An arginine projects from a helix of SecB, the protein-export chaperone of Acinetobacter, beside a nonpolar patch of isoleucine, proline and phenylalanine. This surface, with the nearby N-terminal segment, is the site for a 94-residue minibinder.

Target sequence: MNIQLTSTKTLFLKVQPPQDDSIEQEEKFSFDYQVEYPESIKNKFIIVIKSLIEHKSGYHLDTIFLAEFKIDSDINDEFKSSKFPFVNAPAIAYPFFRTFIASTLVNCGLEVMYLPSVNFEAMYKKKKENSV

Starting binder: GIEEELEALIQALLAGEDVDQDVINDLIEEYGGEYDDKLSIIYALNQFNQLDEDDEEEAAERENLKRKILQHARVLAEEDGEDYQAVYDYVAAN

Computed backbone of the complex, before any changes:
């Protein structure tokens, strides 16, 4: 199976400066992702990464990042229940999102923050165990 | 082991060779949590090497992918050093 990354886009980016410049804070990162299947396009799907980042400077970033993928055929129920949309695609998309965040912080004049790696295989197995 | 296998894949891709996508898919499923930066680059380079710059539709896809790889590799080179600079140099030259 060949899934092709066709584009990445930032749907939403909010960069909020700190209310109080005197306090450095702990770095915090949280994210979630979901798979979207556009009704009008039968061979494409989208990994949507939503995240909240708390930079040690007190800045907050709130993002929605899209990674669009194409496959060689129409998406069917067998594909939708496979590992490709839940493991392979997010595993490809997330490093691009991580380097986008690093670049964004530099462009904001902030110290770079490299987000941690994520094991999407482990997340997928955990979701399957919980739903059975 | 796996580190030697990933390095061999990178070297093959930097030589302009294609790699079997099913091999890359299996590696991402198994090692994507531990070696995500290398695997994302291996995946993207393999796609880049397969796109024909002389085919009208593929040329546009290739150009979009080139920009994404260059941006990604530049950041990774600053983080991790020479391995990703070689990726940047390869993509920029092709």
């Amino acid at each position: 199976m060949n899934i092709q990354l066709t584009s990445t886009k930032t749907l939403f980016l909010k960069v909020q400066p700190p209310q109080d410049d005197s306090i450095e804070q702990e770095e915090k990162f949280s994210f979630d992702y979901q798979v979207e299947y556009p009704e009008s396009i039968k061979n494409k799907f989208i990994i949507v990464i939503k995240s909240l980042i708390e930079h040690k400077s007190g800045y907050h970033l709130d993002t929605i990042f899209l990674a669009e993928f194409k496959i060689d055929s129409d998406i069917n129920d067998e594909f939708k229940s496979s590992k490709f949309p839940f493991v392979n695609a997010p595993a490809i998309a997330y490093p691009f999102f991580r380097t986008f965040i690093a670049s964004t912080l530099v462009n904001c004049g902030l110290e770079v923050m490299y987000l941690p790696s994520v094991n999407f295989e482990a997340m997928y197995k955990k979701k399957k165990e919980n739903s059975v | 082991g796996i580190e030697e296998e990933l390095e061999a894949l990178i070297q093959a891709l930097l030589a302009g060779e294609d790699v079997d996508q099913d091999v890359i898919n299996d590696l991402i499923e198994e090692y994507g949590g531990e070696y995500d930066d290398k695997l994302s680059i291996i995946y993207a380079l393999n796609q880049f090497n397969q796109l024909d710059e002389d085919d009208e539709e593929e040329a546009a896809e290739r150009e979009n992918l080139k920009r994404k790889i260059l941006q990604h590799a530049r950041v990774l080179a600053e983080e991790d050093g020479e391995d990703y600079q070689a990726v940047y140099d390869y993509v920029a030259a092709n």

All structures and effects on binding here are computed from predicted interfaces, and none is measured. Each variant carries mutations in the binder and is compared with the parent, the best design so far.

## Variant 1: D36M

Problem: Evaluate D36M against the parent.

Solution: It is predicted to do far worse, and is dropped. In binder helix 3, D36 forms a salt bridge with target R98, hydrogen-bonds to S117 and rests against P95. Methionine yields no reliable pose, perhaps because a longer, nonpolar side chain suits this partly polar spot poorly.

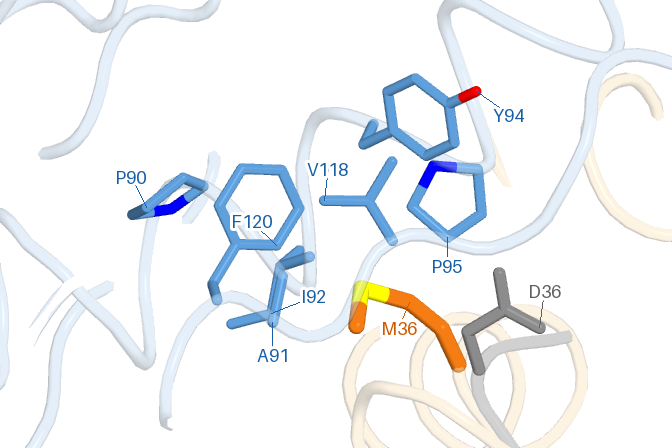
D36M is overlaid on the parent's pose near target A91, I92 and P95, with the old side chain gray, the new one orange and target residues blue. These views use one predicted model apiece and draw its polar contacts as dashes; a bond that most other predictions lack is treated as absent in the text.

## Variant 2: K68Y

Problem: Does binding go down after K68Y?

Solution: Yes, predicted binding falls sharply, and the parent stays. K68, in binder helix 4, hydrogen-bonds to both the side chain and backbone of target T8. Tyrosine keeps the side-chain bond and touches target F96, but loses the backbone bond. The salt bridge from binder E61 to target K70 also disappears. A rigid ring may fit this strand less well than flexible lysine.

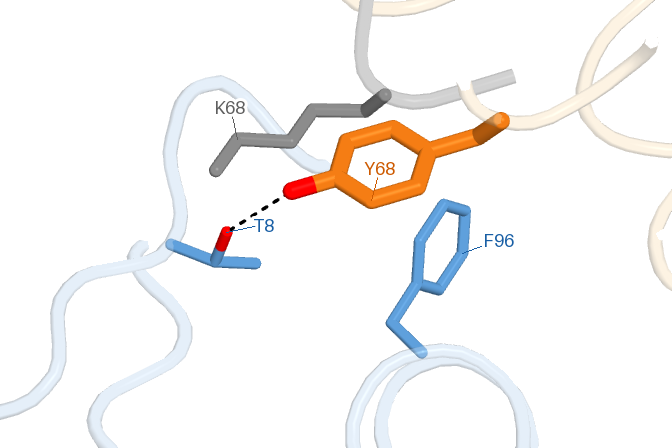
K68Y is shown with target T8 and F96.

## Variant 3: Y43E and E79D

Problem: Do Y43E and E79D together reduce affinity?

Solution: Yes, predicted affinity drops greatly, so neither is kept. Y43, in binder helix 3, lies against target L5 and I92 and hydrogen-bonds to the backbone of I3 and L5. Binder E79, in helix 4, touches target Y114. The variant cannot be placed with confidence. Putting a charge among nonpolar neighbors at 43 is a plausible cause, although shortening residue 79 may contribute.

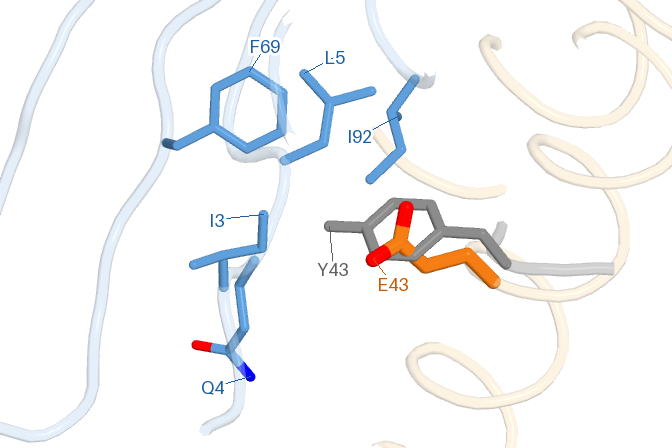
Y43E is overlaid on the parent's pose near target I3, L5 and I92.

## Variant 4: H72A

Problem: Does H72A weaken or strengthen binding?

Solution: It strengthens predicted binding and becomes the parent. H72, in binder helix 4, contacts target P95, F96 and T99 and hydrogen-bonds to T99. Alanine keeps only the packing against F96 and T99. Elsewhere, binder Q21 and S40 gain hydrogen bonds to the backbone of target I3 and I92, respectively. The smaller side chain may let the binder settle more snugly.

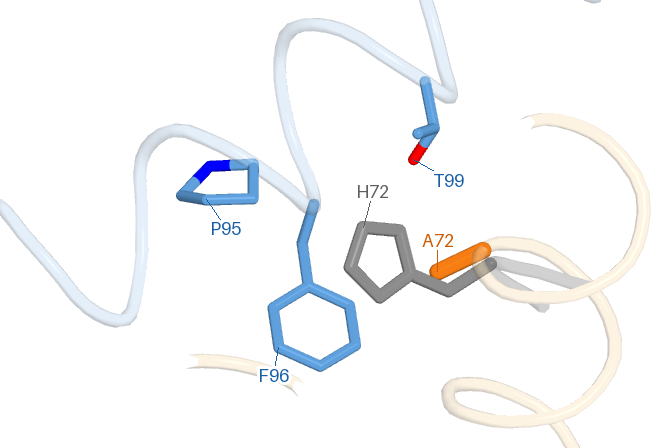
H72A is shown with target P95, F96 and T99.

## Variant 5: K68W

Problem: How does K68W change affinity?

Solution: It lowers predicted affinity greatly and is discarded. Tryptophan lies against target S7, T8 and F96 and keeps a hydrogen bond to T8, but gives up lysine's bond to that residue's backbone. Binder Q21 and D22 also lose their bonds to the target's N-terminal backbone. As with tyrosine, the ring's bulk may disturb the wider fit.

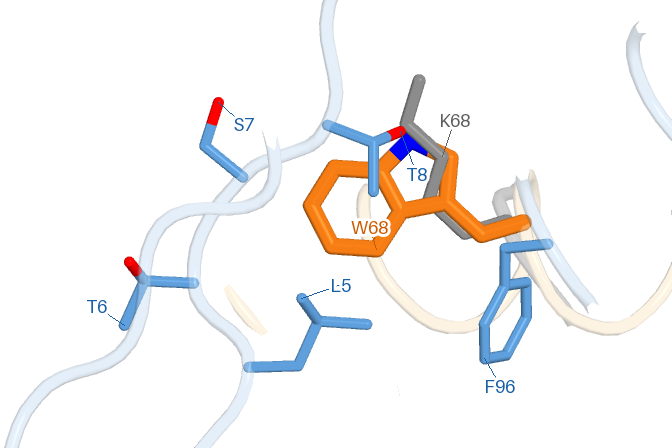
K68W is shown with target S7, T8 and F96.

## Variant 6: D37Q and S40L

Problem: Gain, loss or no change from D37Q with S40L?

Solution: A large loss is predicted, so the parent stands. Both sit in binder helix 3. D37 gives up its salt bridge with target R98, and glutamine only grazes T99, although binder D36 picks up a bridge to R98. S40 nestles against target I92 and P95, bonding to the I92 backbone, whereas leucine contacts F96 and T99. Crowding at 40, the lost charge at 37, or both could be responsible.

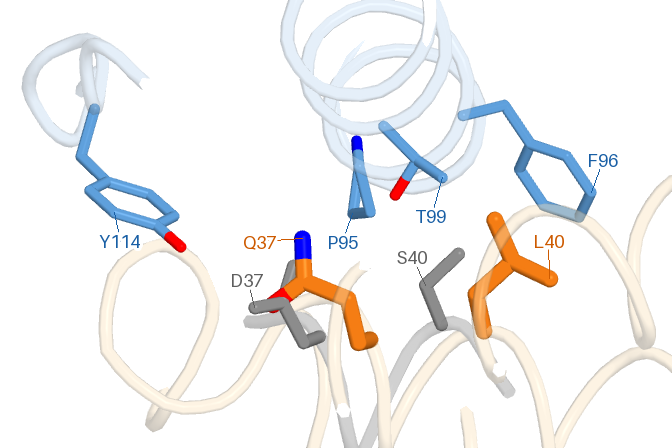
S40L and D37Q are shown near target P95, F96 and T99, with the old binder overlaid on the new pose.

## Variant 7: D36Y and S40T

Problem: Assess D36Y with S40T against the parent.

Solution: The pair is predicted to perform far worse and is dropped. In the parent, binder D36 hydrogen-bonds to target S117 and binder S40 to the backbone of target I92. The variant has no dependable pose. Both mutations enlarge side chains on the same face of helix 3, which suggests crowding without showing which matters more.

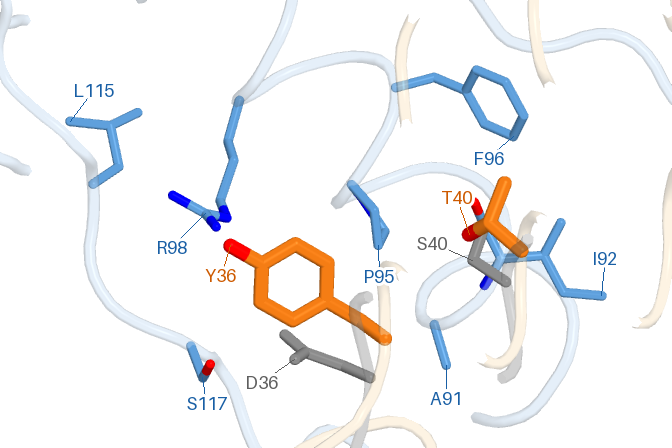
D36Y and S40T are overlaid on the parent's pose near target I92, P95, R98 and S117.

## Variant 8: D37E and K68E

Problem: After D37E and K68E, does binding fall?

Solution: Yes, steeply in the prediction, and the parent remains. Binder E37 keeps the negative charge but loses the bridge to target R98, merely brushing T99 and A102. Binder E68 still contacts target T8 and F96, but its carboxylate cannot donate hydrogen bonds as lysine does, and the bond to the T8 backbone goes. The pose shifts, and contacts with the target's first residues are lost. Neither mutation can be blamed alone.

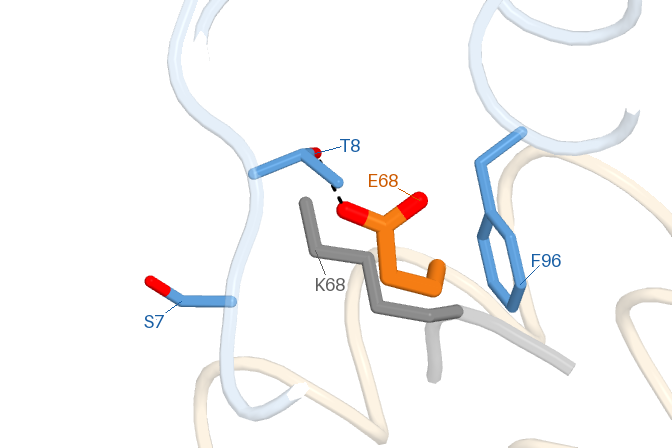
K68E is shown with target S7, T8 and F96.

## Variant 9: E61R and K68V

Problem: Do E61R and K68V together reduce affinity?

Solution: Yes, the computed loss is large, and both are discarded. In binder helix 4, E61 pairs with target K70 while K68 bonds to target T8. No convincing pose emerges for the variant. Arginine would bring a like charge toward K70, and valine has no side-chain hydrogen bond to offer, so either could loosen this edge of the interface.

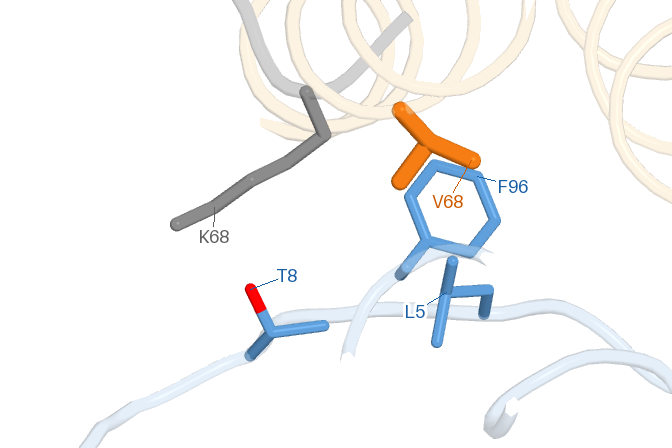
K68V is overlaid on the parent's pose near target L5, T8 and F96.

## Variant 10: A72R

Problem: Does A72R weaken or strengthen binding?

Solution: It weakens predicted binding, so alanine stays. Binder A72 simply rests on target F96 and T99. Arginine packs against P95 and F96 and hydrogen-bonds to T99 and the P95 backbone, but binder Q21 loses its bond to target I3. Histidine also bonded to T99 and also trails alanine, suggesting that small size matters more here than hydrogen bonding.

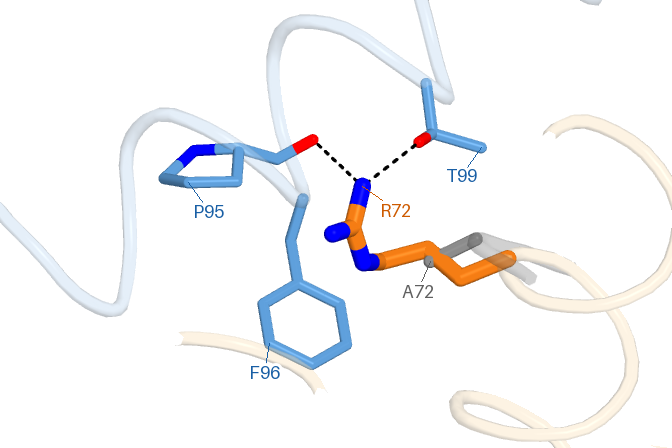
A72R is shown with target P95, F96 and T99.

## Variant 11: S40I

Problem: How does S40I change affinity?

Solution: Predicted affinity is much lower, and the mutation is dropped. Binder S40 fits against target I92 and P95 and bonds to the I92 backbone, while isoleucine leaves no trustworthy pose. Although these neighbors are nonpolar, there is probably too little room for a branched side chain. That reading also fits the leucine and threonine variants.

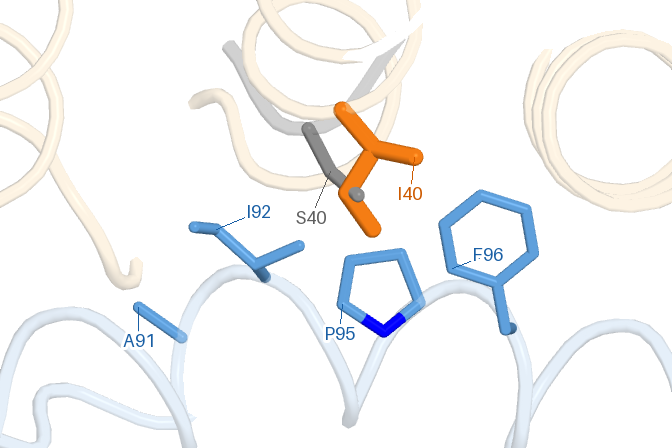
S40I is overlaid on the parent's pose near target A91, I92, P95 and F96.

## Variant 12: I28M

Problem: Gain, loss or no change from I28M?

Solution: A loss is predicted, and isoleucine stays. I28, in binder helix 2, leans on target I92. Methionine reaches A91 as well, but binder Q21 and D22 lose their bonds to the target's N-terminal backbone, and binder N25 leaves target F84. The longer side chain may nudge helix 2 out of place.

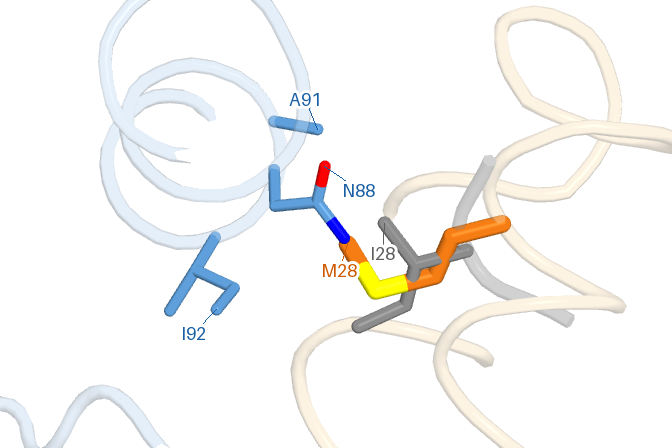
I28M is shown with target N88, A91 and I92.

## Variant 13: L51A and L65G

Problem: Evaluate L51A with L65G against the parent.

Solution: The pair is predicted to roughly match the parent, which is retained. Binder L51 sits in a loop without lasting target contact, and L65, in helix 4, only skims target L5. Neither replacement makes a steady contact, so both positions appear peripheral. Binder K68 loses its bond to the target T8 backbone here too, so that loss alone may not explain the earlier results at 68.

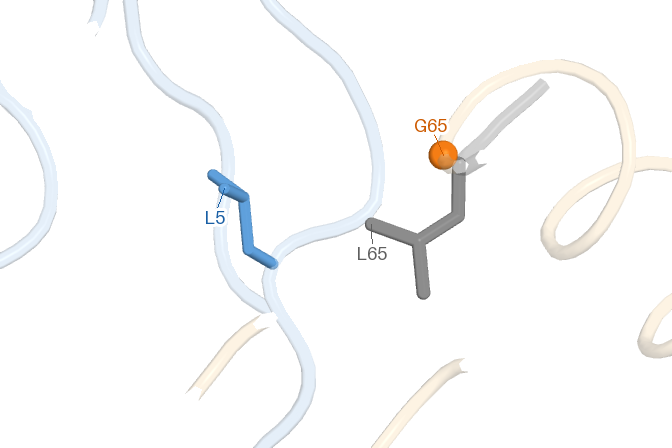
L65G is shown with target L5.

## Variant 14: D18T and Q21V

Problem: Does binding go down after D18T and Q21V?

Solution: No, predicted binding goes up, and this variant becomes the parent. Binder residue 18, in a loop, has no steady target contact before or after. In helix 2, Q21 hydrogen-bonds to target N2 and the I3 backbone, whereas valine only rests against N2. Binder D36 trades target S117 for A91. These contacts do not explain the gain, and neither mutation can be credited separately.

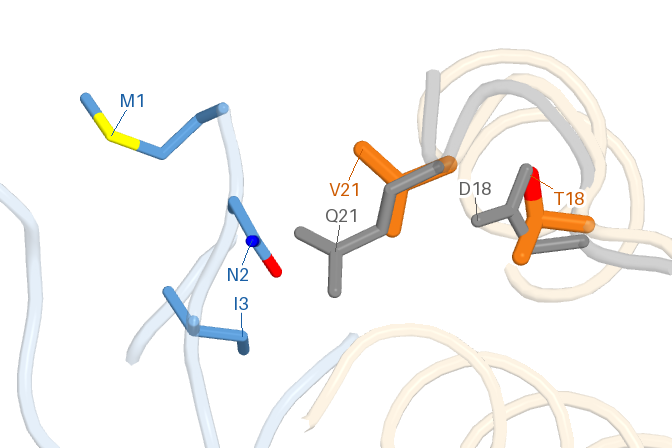
Q21V and D18T are shown near target M1, N2 and I3.

## Variant 15: V21Q and Y43F

Problem: Do V21Q and Y43F together reduce affinity?

Solution: No, predicted affinity is about steady, and the parent is kept. Binder Q21 regains its bond to the target I3 backbone. Binder F43 loses tyrosine's hydrogen bonds to target N2 and I3, but lies against I3, Q4 and I92. The ring may matter more than its hydroxyl, though the two mutations could offset each other.

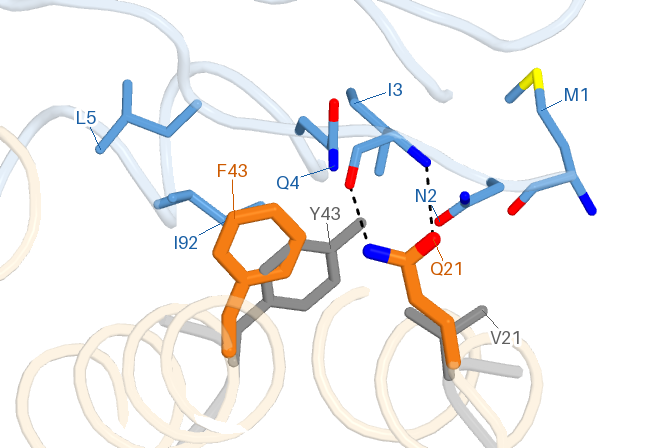
Y43F and V21Q are shown with target residues M1 through L5 and I92.

## Variant 16: S40A

Problem: Does S40A weaken or strengthen binding?

Solution: Neither; predicted binding stays about level, and serine is retained. Binder A40 loses the hydrogen bond to the target I92 backbone but still fits against I92 and P95. Set beside the larger replacements, this suggests that size matters more than the hydroxyl.

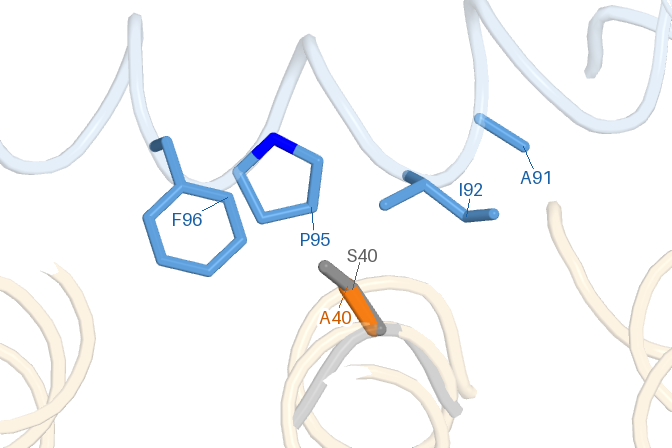
S40A is shown with target A91, I92, P95 and F96.

## The resulting design

The best design is variant 14, carrying D18T, Q21V and H72A. It has a confidently modelled interface and is predicted to bind far better than the starting binder.

Final sequence: GIEEELEALIQALLAGETVDVDVINDLIEEYGGEYDDKLSIIYALNQFNQLDEDDEEEAAERENLKRKILQAARVLAEEDGEDYQAVYDYVAAN

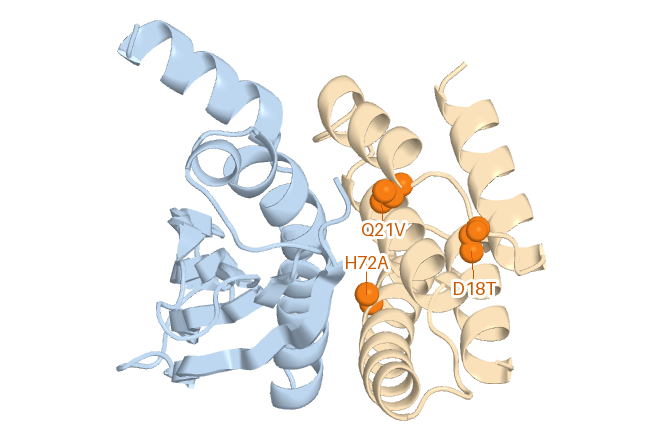
The final complex shows the target in pale blue, the binder in pale orange and the mutated side chains as orange spheres.

## What this target wants

The predictions favor small binder side chains against the target's I92, P95, F96 and T99: serine or alanine at 40, and alanine at 72. Beside them, they favor isoleucine at 28 and probably an aromatic ring at 43, both packing on target I92.

Around this core, the favored design keeps polar partners. Binder K68 bonds to target T8, and binder D22 and N25 hold the backbone of target M1. Binder D37 and E79 pair with target R98, and binder E61 with target K70, although those three positions are only tested alongside other mutations. Aspartate remains preferred at 36, and T18 and V21 are supported as a pair.

The predictions disfavor bulk at 40 and 72, large nonpolar residues at 36, aromatic rings at 68, methionine at 28 and probably a negative charge at 43. On this surface, a compact fit appears to count for more than an extra local contact.